# Mutations in a nanobody designed against an OmpA-like domain

The binder covers a surface of the target, an OmpA-like domain-containing protein, that takes in the edge of a β-strand, the helix at the N-terminus and several nearby charged side chains. All structures and binding outcomes described here come from computation, and none has been measured.

Target sequence: MPLLDKIAISISRYANTLRIEGHTDNVAINSPAFPSNWELSTARANSIVHYLIEKHGFKGAKLSVTGYAEYRPIADNASEAGRKLNRRVDIVMLSRKGAQGEALKFDGE

Starting nanobody (VHH) sequence: EVQLVESGGGLVQAGGSLRLSCVASGITVEDALMAWYRQPPGNERDWVATIVGDILVYADSVKGRFTVSRDNAKNTLYLQMNSLEPEDTATYYCWDYKNDIWGQGTLVTVSS

Co-folded model of the target and the binder:
């Protein structure tokens, strides 16, 4: 946690919106707390959000959470080394332009 | 003594890919807070991405195109760069937070 504190302090100096993206490896889970990797990945991201708000005073309005389950791997799930890399949280520092560009547009909107 | 040695830079056409390596000695990459930075010609050094543990932080400009990873057995940090654009032309550096040590840099040139 001490190194996460240093990242949080560095990030807090910017006005950017943050997207917190949770990921798992491809090993299936089904427990009362986590019926699937969708719940697990979202919970992993949620724990980072709570830490940022509670310990570092981040504003909730500047944070968003996404869980991707196992469907955005960065390494091969066939090996334990690859699965370890996939069990991660990605934090994306969104620009004001990027945050606005996420909205869907329809005819006449 | 802590040393970081970047490699893997070169000339690539727009839309192409490169993987940069940063071989570390004197520190354990698995336990370190490390980052990639880049310095475009004639400009200041810009932050690209940071890794610590299983947390990765990316600048918006590279999200979805660049991926940081590491190989602990080789004590090496990687930057996988896909969908390269001419604006990605820069000298890329890896950096270790604890010792405030930079590598020598590796040049990436993206031609249109």
């Amino acid at each position: 946690m001490p190194l996460l504190d240093k990242i949080a302090i560095s990030i807090s100096r910017y006005a950017n919106t943050l997207r917190i993206e949770g990921h798992t490896d491809n090993v299936a889970i089904n427990s009362p707390a986590f019926p699937s990797n969708w719940e697990l990945s979202t919970a992993r991201a949620n724990s980072i959000v709570h830490y940022l708000i509670e310990k570092h005073g981040f504003k909730g309005a500047k944070l968003s959470v996404t869980g991707y389950a196992e469907y955005r791997p960065i390494a091969d799930n066939a090996s334990e080394a690859g699965r370890k890399l996939n069990r991660r949280v990605d934090i994306v520092m969104l620009s004001r332009k990027g945050a606005q560009g996420e909205a869907l547009k329809f005819d006449g909107e | 003594e802590v040393q970081l040695v970047e490699s893997g830079g070169g000339l690539v056409q727009a839309g192409g890919s490169l993987r940069l390596s940063c071989v570390a000695s004197g520190i354990t990459v698995e336990d370190a807070l490390m980052a990639w930075y880049r310095q475009p010609p004639g400009n200041e050094r810009d932050w690209v991405a940071t890794i610590v543990g299983d947390i990765l932080v990316y600048a918006d400009s590279v999200k979805g195109r660049f991926t940081v990873s590491r190989d602990n057995a080789k004590n090496t940090l990687y930057l996988q760069m896909n969908s390269l654009e001419p604006e990605d032309t820069a000298t890329y550096y890896c950096w270790d937070y604890k010792n405030d040590i930079w590598g020598q840099g590796t040049l990436v040139t993206v031609s249109s």

Residues are numbered sequentially along each chain, without an antibody numbering scheme. In the starting model, the binder's CDR2 and adjoining framework, from Asp54 to Asp60, form backbone hydrogen bonds with the target strand at Val89, Ile91 and Met93. Binder residues Leu33, Val52, Ile55 and Tyr97 meet the target helix around Leu3, Leu4, Lys6 and Ile7. Each candidate is built from the best design so far, the incumbent, and compared with it.

## Asp54Asn and Leu56His

The first candidate combines Asp54Asn and Leu56His in CDR2, and the prediction is enhanced binding. Before and after, both positions lie against target Arg88 and hydrogen-bond through their backbones to target Val89, with position 56 also bonding to target Ile91.

The pair removes a negative charge and puts a polar ring in place of an aliphatic side chain. The unchanged contacts do not explain the gain, and this comparison cannot assign it to either mutation. Both are carried forward.

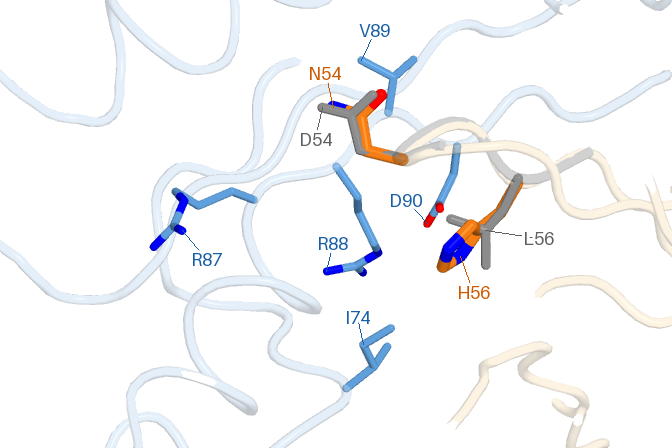
Asp54Asn and Leu56His, with old side chains in gray, new ones in orange, and target Ile74, Arg87, Arg88, Val89 and Asp90 in blue. Only one of the repeated predictions is pictured each time, with dashes for its possible hydrogen bonds; a bond that most other predictions lack is treated as absent in the text.

## Tyr58Trp

Under Tyr58Trp, predicted binding to the target is better. Like the tyrosine, this CDR2 tryptophan rests against target Asp90 and makes backbone hydrogen bonds with target Ile91 and Met93. Next to it, binder Val57 gains a contact with target Ile7. The larger ring may cover the strand more fully or settle the neighboring residues toward the helix. Trp58 joins the incumbent.

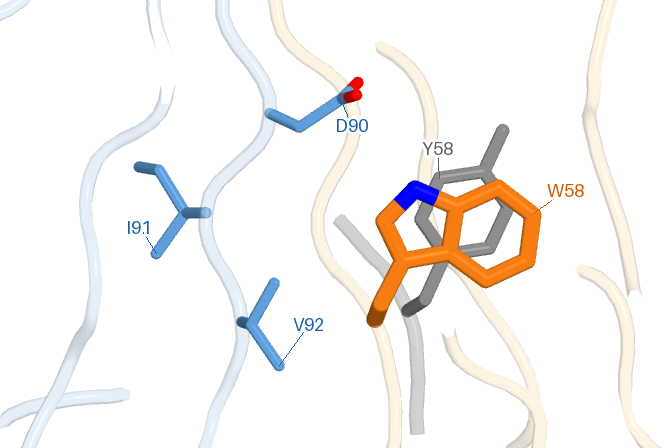
Tyr58Trp beside target Asp90, Ile91 and Val92.

## Asp31Lys

Introduced into CDR1, Asp31Lys leaves the computed affinity about where it was. Both side chains only graze target Leu3, which probably explains why even a reversal of charge has so little effect. The incumbent keeps Asp31.

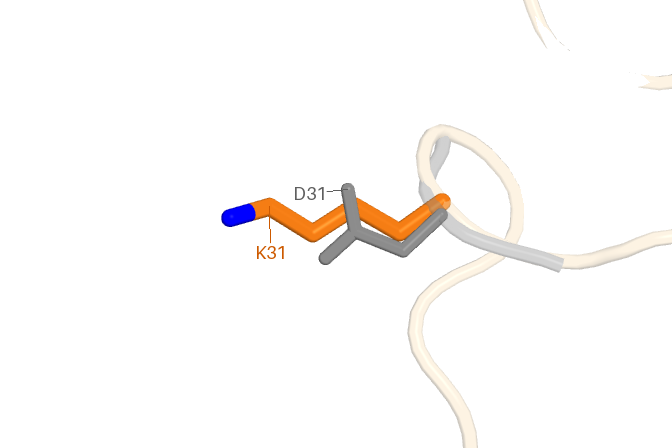
Asp31Lys, with no target residue near enough to be drawn.

## Leu33Val

With Leu33Val, the binder is predicted to grip the target less well. In the incumbent, this CDR1 leucine contacts target Leu3, Ile7 and Phe106. Valine retains only Leu3, and binder Val57 also loses its contact with target Ile7. Valine is hydrophobic but shorter, so the loss suggests that this position needs reach as well as a nonpolar surface. Leu33 stays.

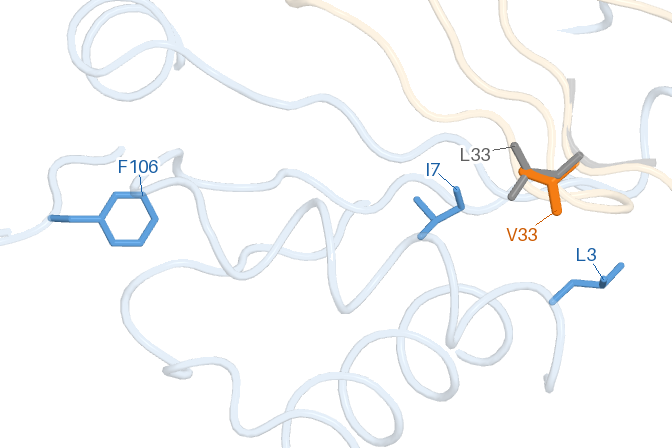
Leu33Val with target Leu3, Ile7 and Phe106.

## Val52Leu

The Val52Leu candidate is expected to bind more strongly than the incumbent. Valine at this CDR2 position contacts target Leu3 and Ile7, and leucine keeps both while extending to target Met1 and Leu4. Nearby contacts shift: binder Thr50 now meets target Ile7, binder Val57 loses it, and binder Ile55 loses target Ile91.

The longer side chain appears to cover enough additional hydrophobic surface at the start of the helix to outweigh those losses. Leu52 is carried forward.

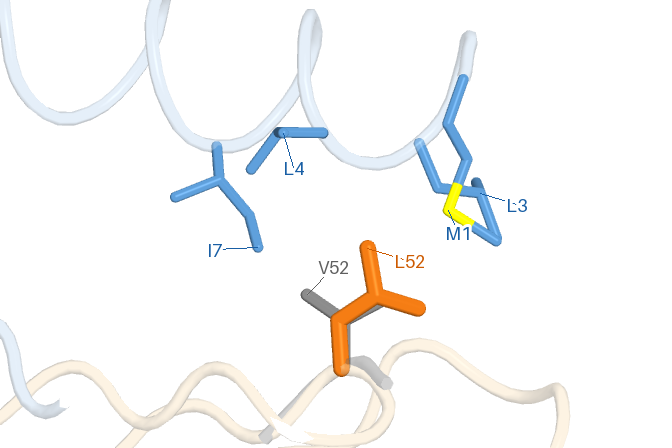
Val52Leu with target Met1, Leu3, Leu4 and Ile7.

## Ala32Ser

Introducing Ala32Ser is predicted to leave binding essentially intact. Neither alanine nor serine at this CDR1 position holds a stable contact with the target, so the added hydroxyl has no evident partner there. The mutation is not retained.

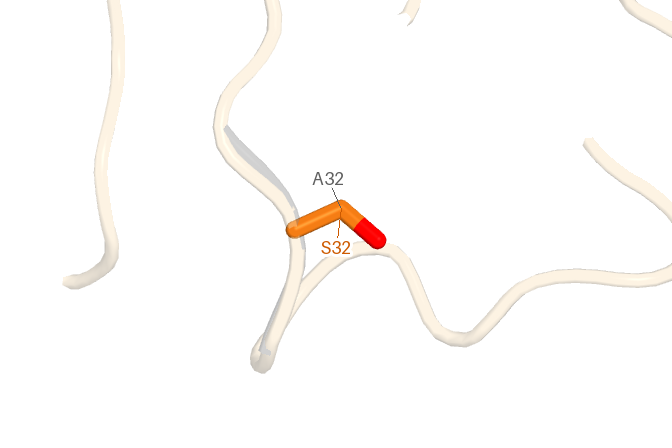
Ala32Ser, with no target residue close enough to appear.

## Lys98Gln

For Lys98Gln in CDR3, the prediction is no appreciable change in binding. The lysine has no persistent target contact, and the glutamine merely brushes target Leu3. Elsewhere, binder Asp60 loses its contact with target Val92. The positive charge at position 98 seems to contribute little, and the incumbent stands.

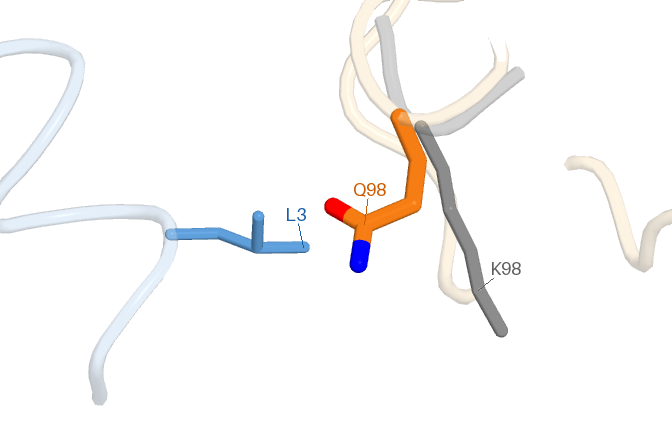
Lys98Gln near target Leu3.

## Ala32Ser and Lys98Gln

Under Ala32Ser and Lys98Gln together, modelled binding is largely unaffected. The contacts repeat those of the separate mutations: Ser32 does not engage the target, Gln98 skims target Leu3, and binder Asp60 loses target Val92. Combining these neutral changes reveals no cooperative benefit, and neither is adopted.

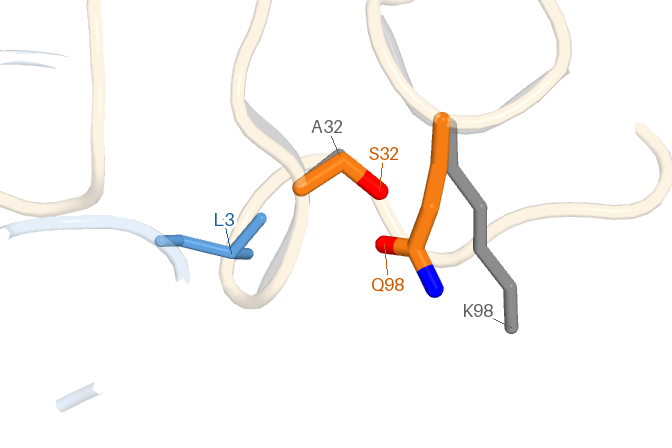
Ala32Ser and Lys98Gln, shown with target Leu3.

## Leu33Asn

Introduced into the binder, Leu33Asn gives a predicted affinity that is severely compromised. The incumbent's leucine sits against target Leu3 and Ile7, whereas asparagine makes only glancing contact with target Lys6 and Ile7. The disturbance spreads, as binder Tyr97 loses target Leu3, binder Asn54 loses target Arg88, and binder Asp60 loses its hydrogen bond to the backbone of target Ser95. Binder Ile55 does regain target Ile91.

Asparagine resembles leucine in shape, but its amide is costly to take out of water without a hydrogen-bond partner. That mismatch with the nonpolar face of the helix is the likely cause, and the candidate is discarded.

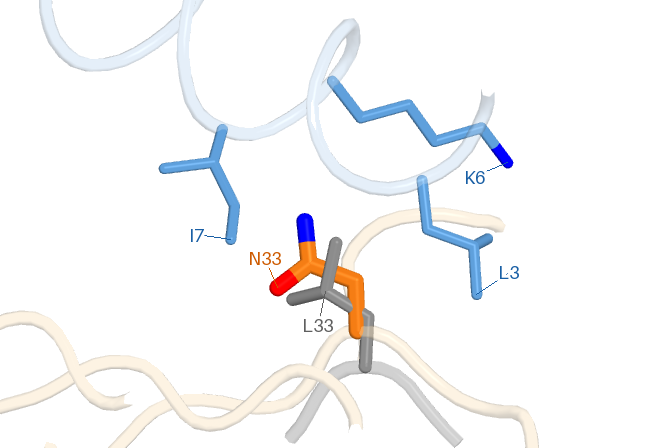
Leu33Asn with target Leu3, Lys6 and Ile7.

## Leu33Tyr and Tyr97Arg

With Leu33Tyr in CDR1 and Tyr97Arg in CDR3, the binder's modelled grip on the target is about the same. Tyr33 gives up target Leu3 but keeps Ile7, adds contacts with target Lys6 and Asp107, and hydrogen-bonds to target Ser10 and Asp107. At position 97, the tyrosine's contacts with target Leu3 and Lys6 give way to an arginine only loosely associated with target Lys6, Ser10 and Asp107.

CDR2 also rearranges. Binder Ile55 gains target Ile7 and Ile91, and binder Val57 trades target Ile11 for Ile7, while binder Thr50 and Leu52 lose target Ile7 and Leu4, respectively. Tyrosine may offer the reach and nonpolar surface that position 33 seems to need, but gains and losses could be cancelling, and the effects of the two mutations cannot be separated. The incumbent is unchanged.

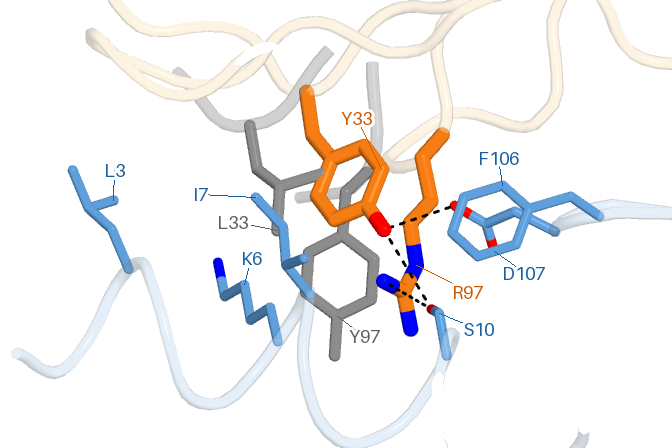
Leu33Tyr and Tyr97Arg with target Leu3, Lys6, Ile7, Ser10, Phe106 and Asp107.

## Met34Leu

The Met34Leu candidate is expected to bind on par with the incumbent. Neither residue has a sustained contact with the target. This CDR1 position usually points into the core of a nanobody, where exchanging similar hydrophobic side chains would plausibly leave the interface alone. Met34 remains.

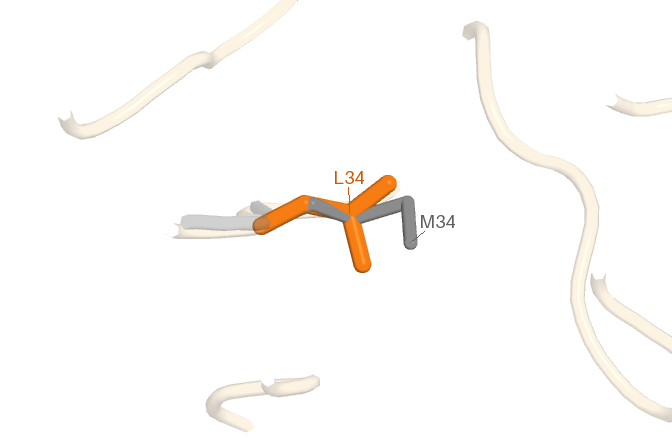
Met34Leu, with no target residue within drawing range.

## Asp31Ser and Asn54Ser

Introducing Asp31Ser and Asn54Ser leaves predicted binding roughly as it was. Position 31 remains at the fringe of target Leu3. In the incumbent, Asn54 hydrogen-bonds to the backbone of target Arg87 and lies against target Arg88. Serine loses both interactions but preserves the backbone hydrogen bond with target Val89. Elsewhere, binder Ser69 gains target Leu85 and binder Val57 loses target Ile11.

The backbone at position 54 may therefore matter more than its side chain, although compensation within this candidate cannot be excluded. Neither mutation is kept.

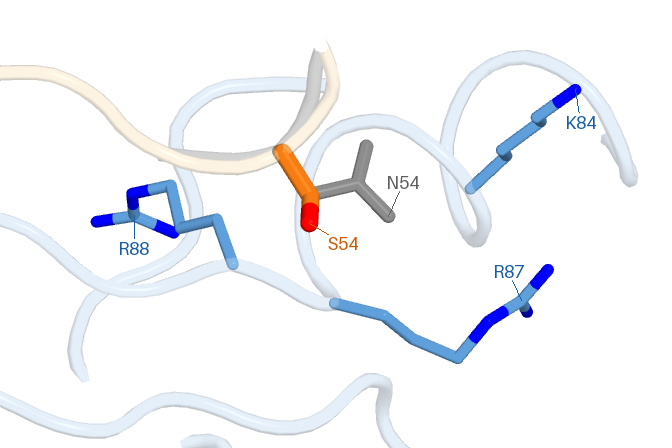
Asn54Ser with target Lys84, Arg87 and Arg88.

## His56Leu

His56Leu restores the starting residue, and the prediction is reduced binding. Both residues make backbone hydrogen bonds with target Val89 and Ile91, but in the current incumbent the histidine also hydrogen-bonds to target Asp90, which a leucine side chain cannot do. Binder Thr50 also loses target Ile7, while binder Ile55 gains target Ile91.

This reversion isolates position 56 and supports a contribution from histidine in the present design. The likely reason is that a polar ring suits the neighboring carboxylate better than a hydrocarbon does. His56 stays.

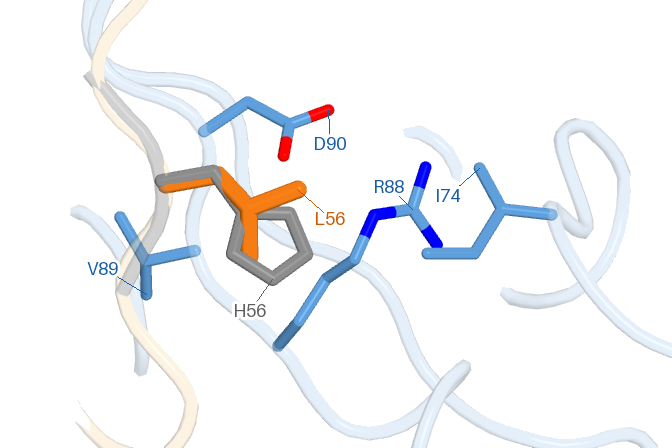
His56Leu with target Ile74, Arg88, Val89 and Asp90.

## Leu52Thr

Under Leu52Thr, computed binding to the target is worse. Threonine contacts target Leu3 and Ile7 but falls short of Met1 and Leu4, just as the original valine does. Binder Tyr97 loses target Leu3, binder Val57 shifts from target Ile11 to Ile7, and binder Ile55 gains target Ile91.

Both short, β-branched residues thus fare worse than leucine. This points to reach as the shared shortcoming, with the threonine hydroxyl a possible further cost on a nonpolar surface. The incumbent keeps Leu52.

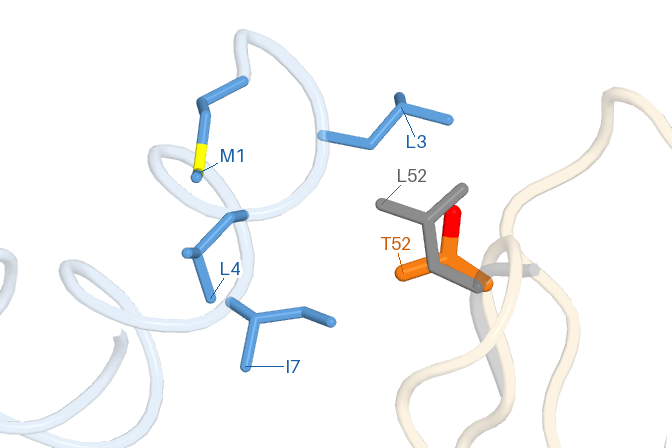
Leu52Thr with target Met1, Leu3, Leu4 and Ile7.

## Ile55Thr

Introduced into CDR2, Ile55Thr sharply lowers the predicted affinity. Ile55 contacts target Leu4 in the incumbent, and in the starting design it also reaches target Ile48 and Ile91, placing it between the helices and the strand. The threonine candidate cannot be placed reliably on the target, so there are no new contacts to compare.

One plausible reading is that isoleucine anchors the paired strand in a hydrophobic recess, a role that a smaller, polar residue fills poorly. Ile55 is retained.

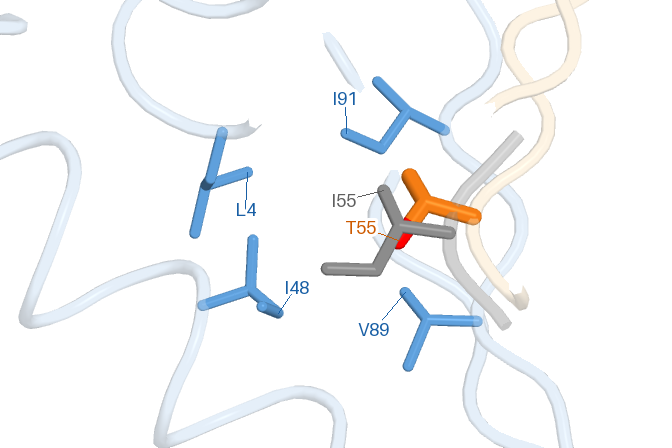
Ile55Thr with target Leu4, Ile48, Val89 and Ile91.

## Tyr97Asp

With Tyr97Asp, the binder is predicted to hold the target about as well as before. The CDR3 tyrosine lies against target Leu3 and Lys6. Aspartate loses Leu3 but stays against Lys6 and forms a salt bridge with it. The charge pair may compensate for the lost nonpolar contact, and the incumbent is not replaced.

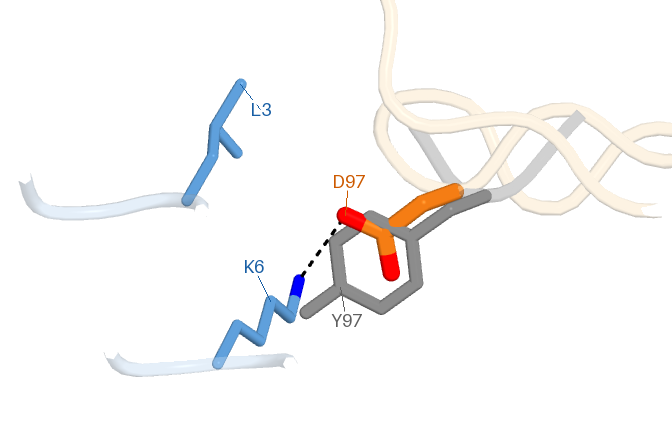
Tyr97Asp with target Leu3 and Lys6.

## The final design: Val52Leu, Asp54Asn, Leu56His and Tyr58Trp

The best design carries Val52Leu, Asp54Asn, Leu56His and Tyr58Trp, all in CDR2. It is predicted to bind far better than the starting nanobody, and its interface is modelled with confidence.

Final sequence: EVQLVESGGGLVQAGGSLRLSCVASGITVEDALMAWYRQPPGNERDWVATILGNIHVWADSVKGRFTVSRDNAKNTLYLQMNSLEPEDTATYYCWDYKNDIWGQGTLVTVSS

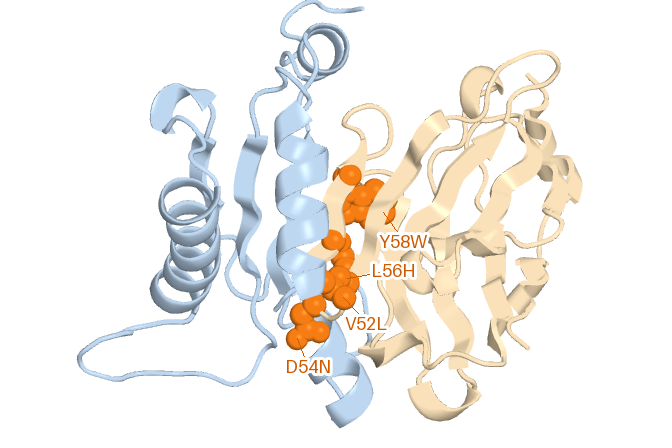
The final complex, with the target in pale blue, the binder in pale orange and the side chains that differ from the start as orange spheres.

## What this target wants from a binder

The predictions favor a binder whose CDR2 backbone pairs with the target strand from Val89 to Met93 while hydrophobic side chains cover the N-terminal helix. Binder positions 33, 52 and 55 carry much of that hydrophobic contact: leucine at 33 for target Leu3 and Ile7, leucine at 52 to extend coverage to target Met1 and Leu4, and isoleucine at 55 against target Leu4. Beside target Asp90, the models prefer a hydrogen-bonding histidine to leucine at binder position 56, and tryptophan to tyrosine at 58.

The substitutions tried at binder positions 31, 32, 34 and 98 have little predicted effect. Position 97 accepts either tyrosine or aspartate against target Lys6, while serine at 54 and tyrosine at 33 are tolerated in the combinations tested. The changes to avoid, on these predictions, are removing the hydrogen-bonding side chain at 56 and placing short or small polar residues at 33, 52 or 55, above all asparagine at 33 and threonine at 55.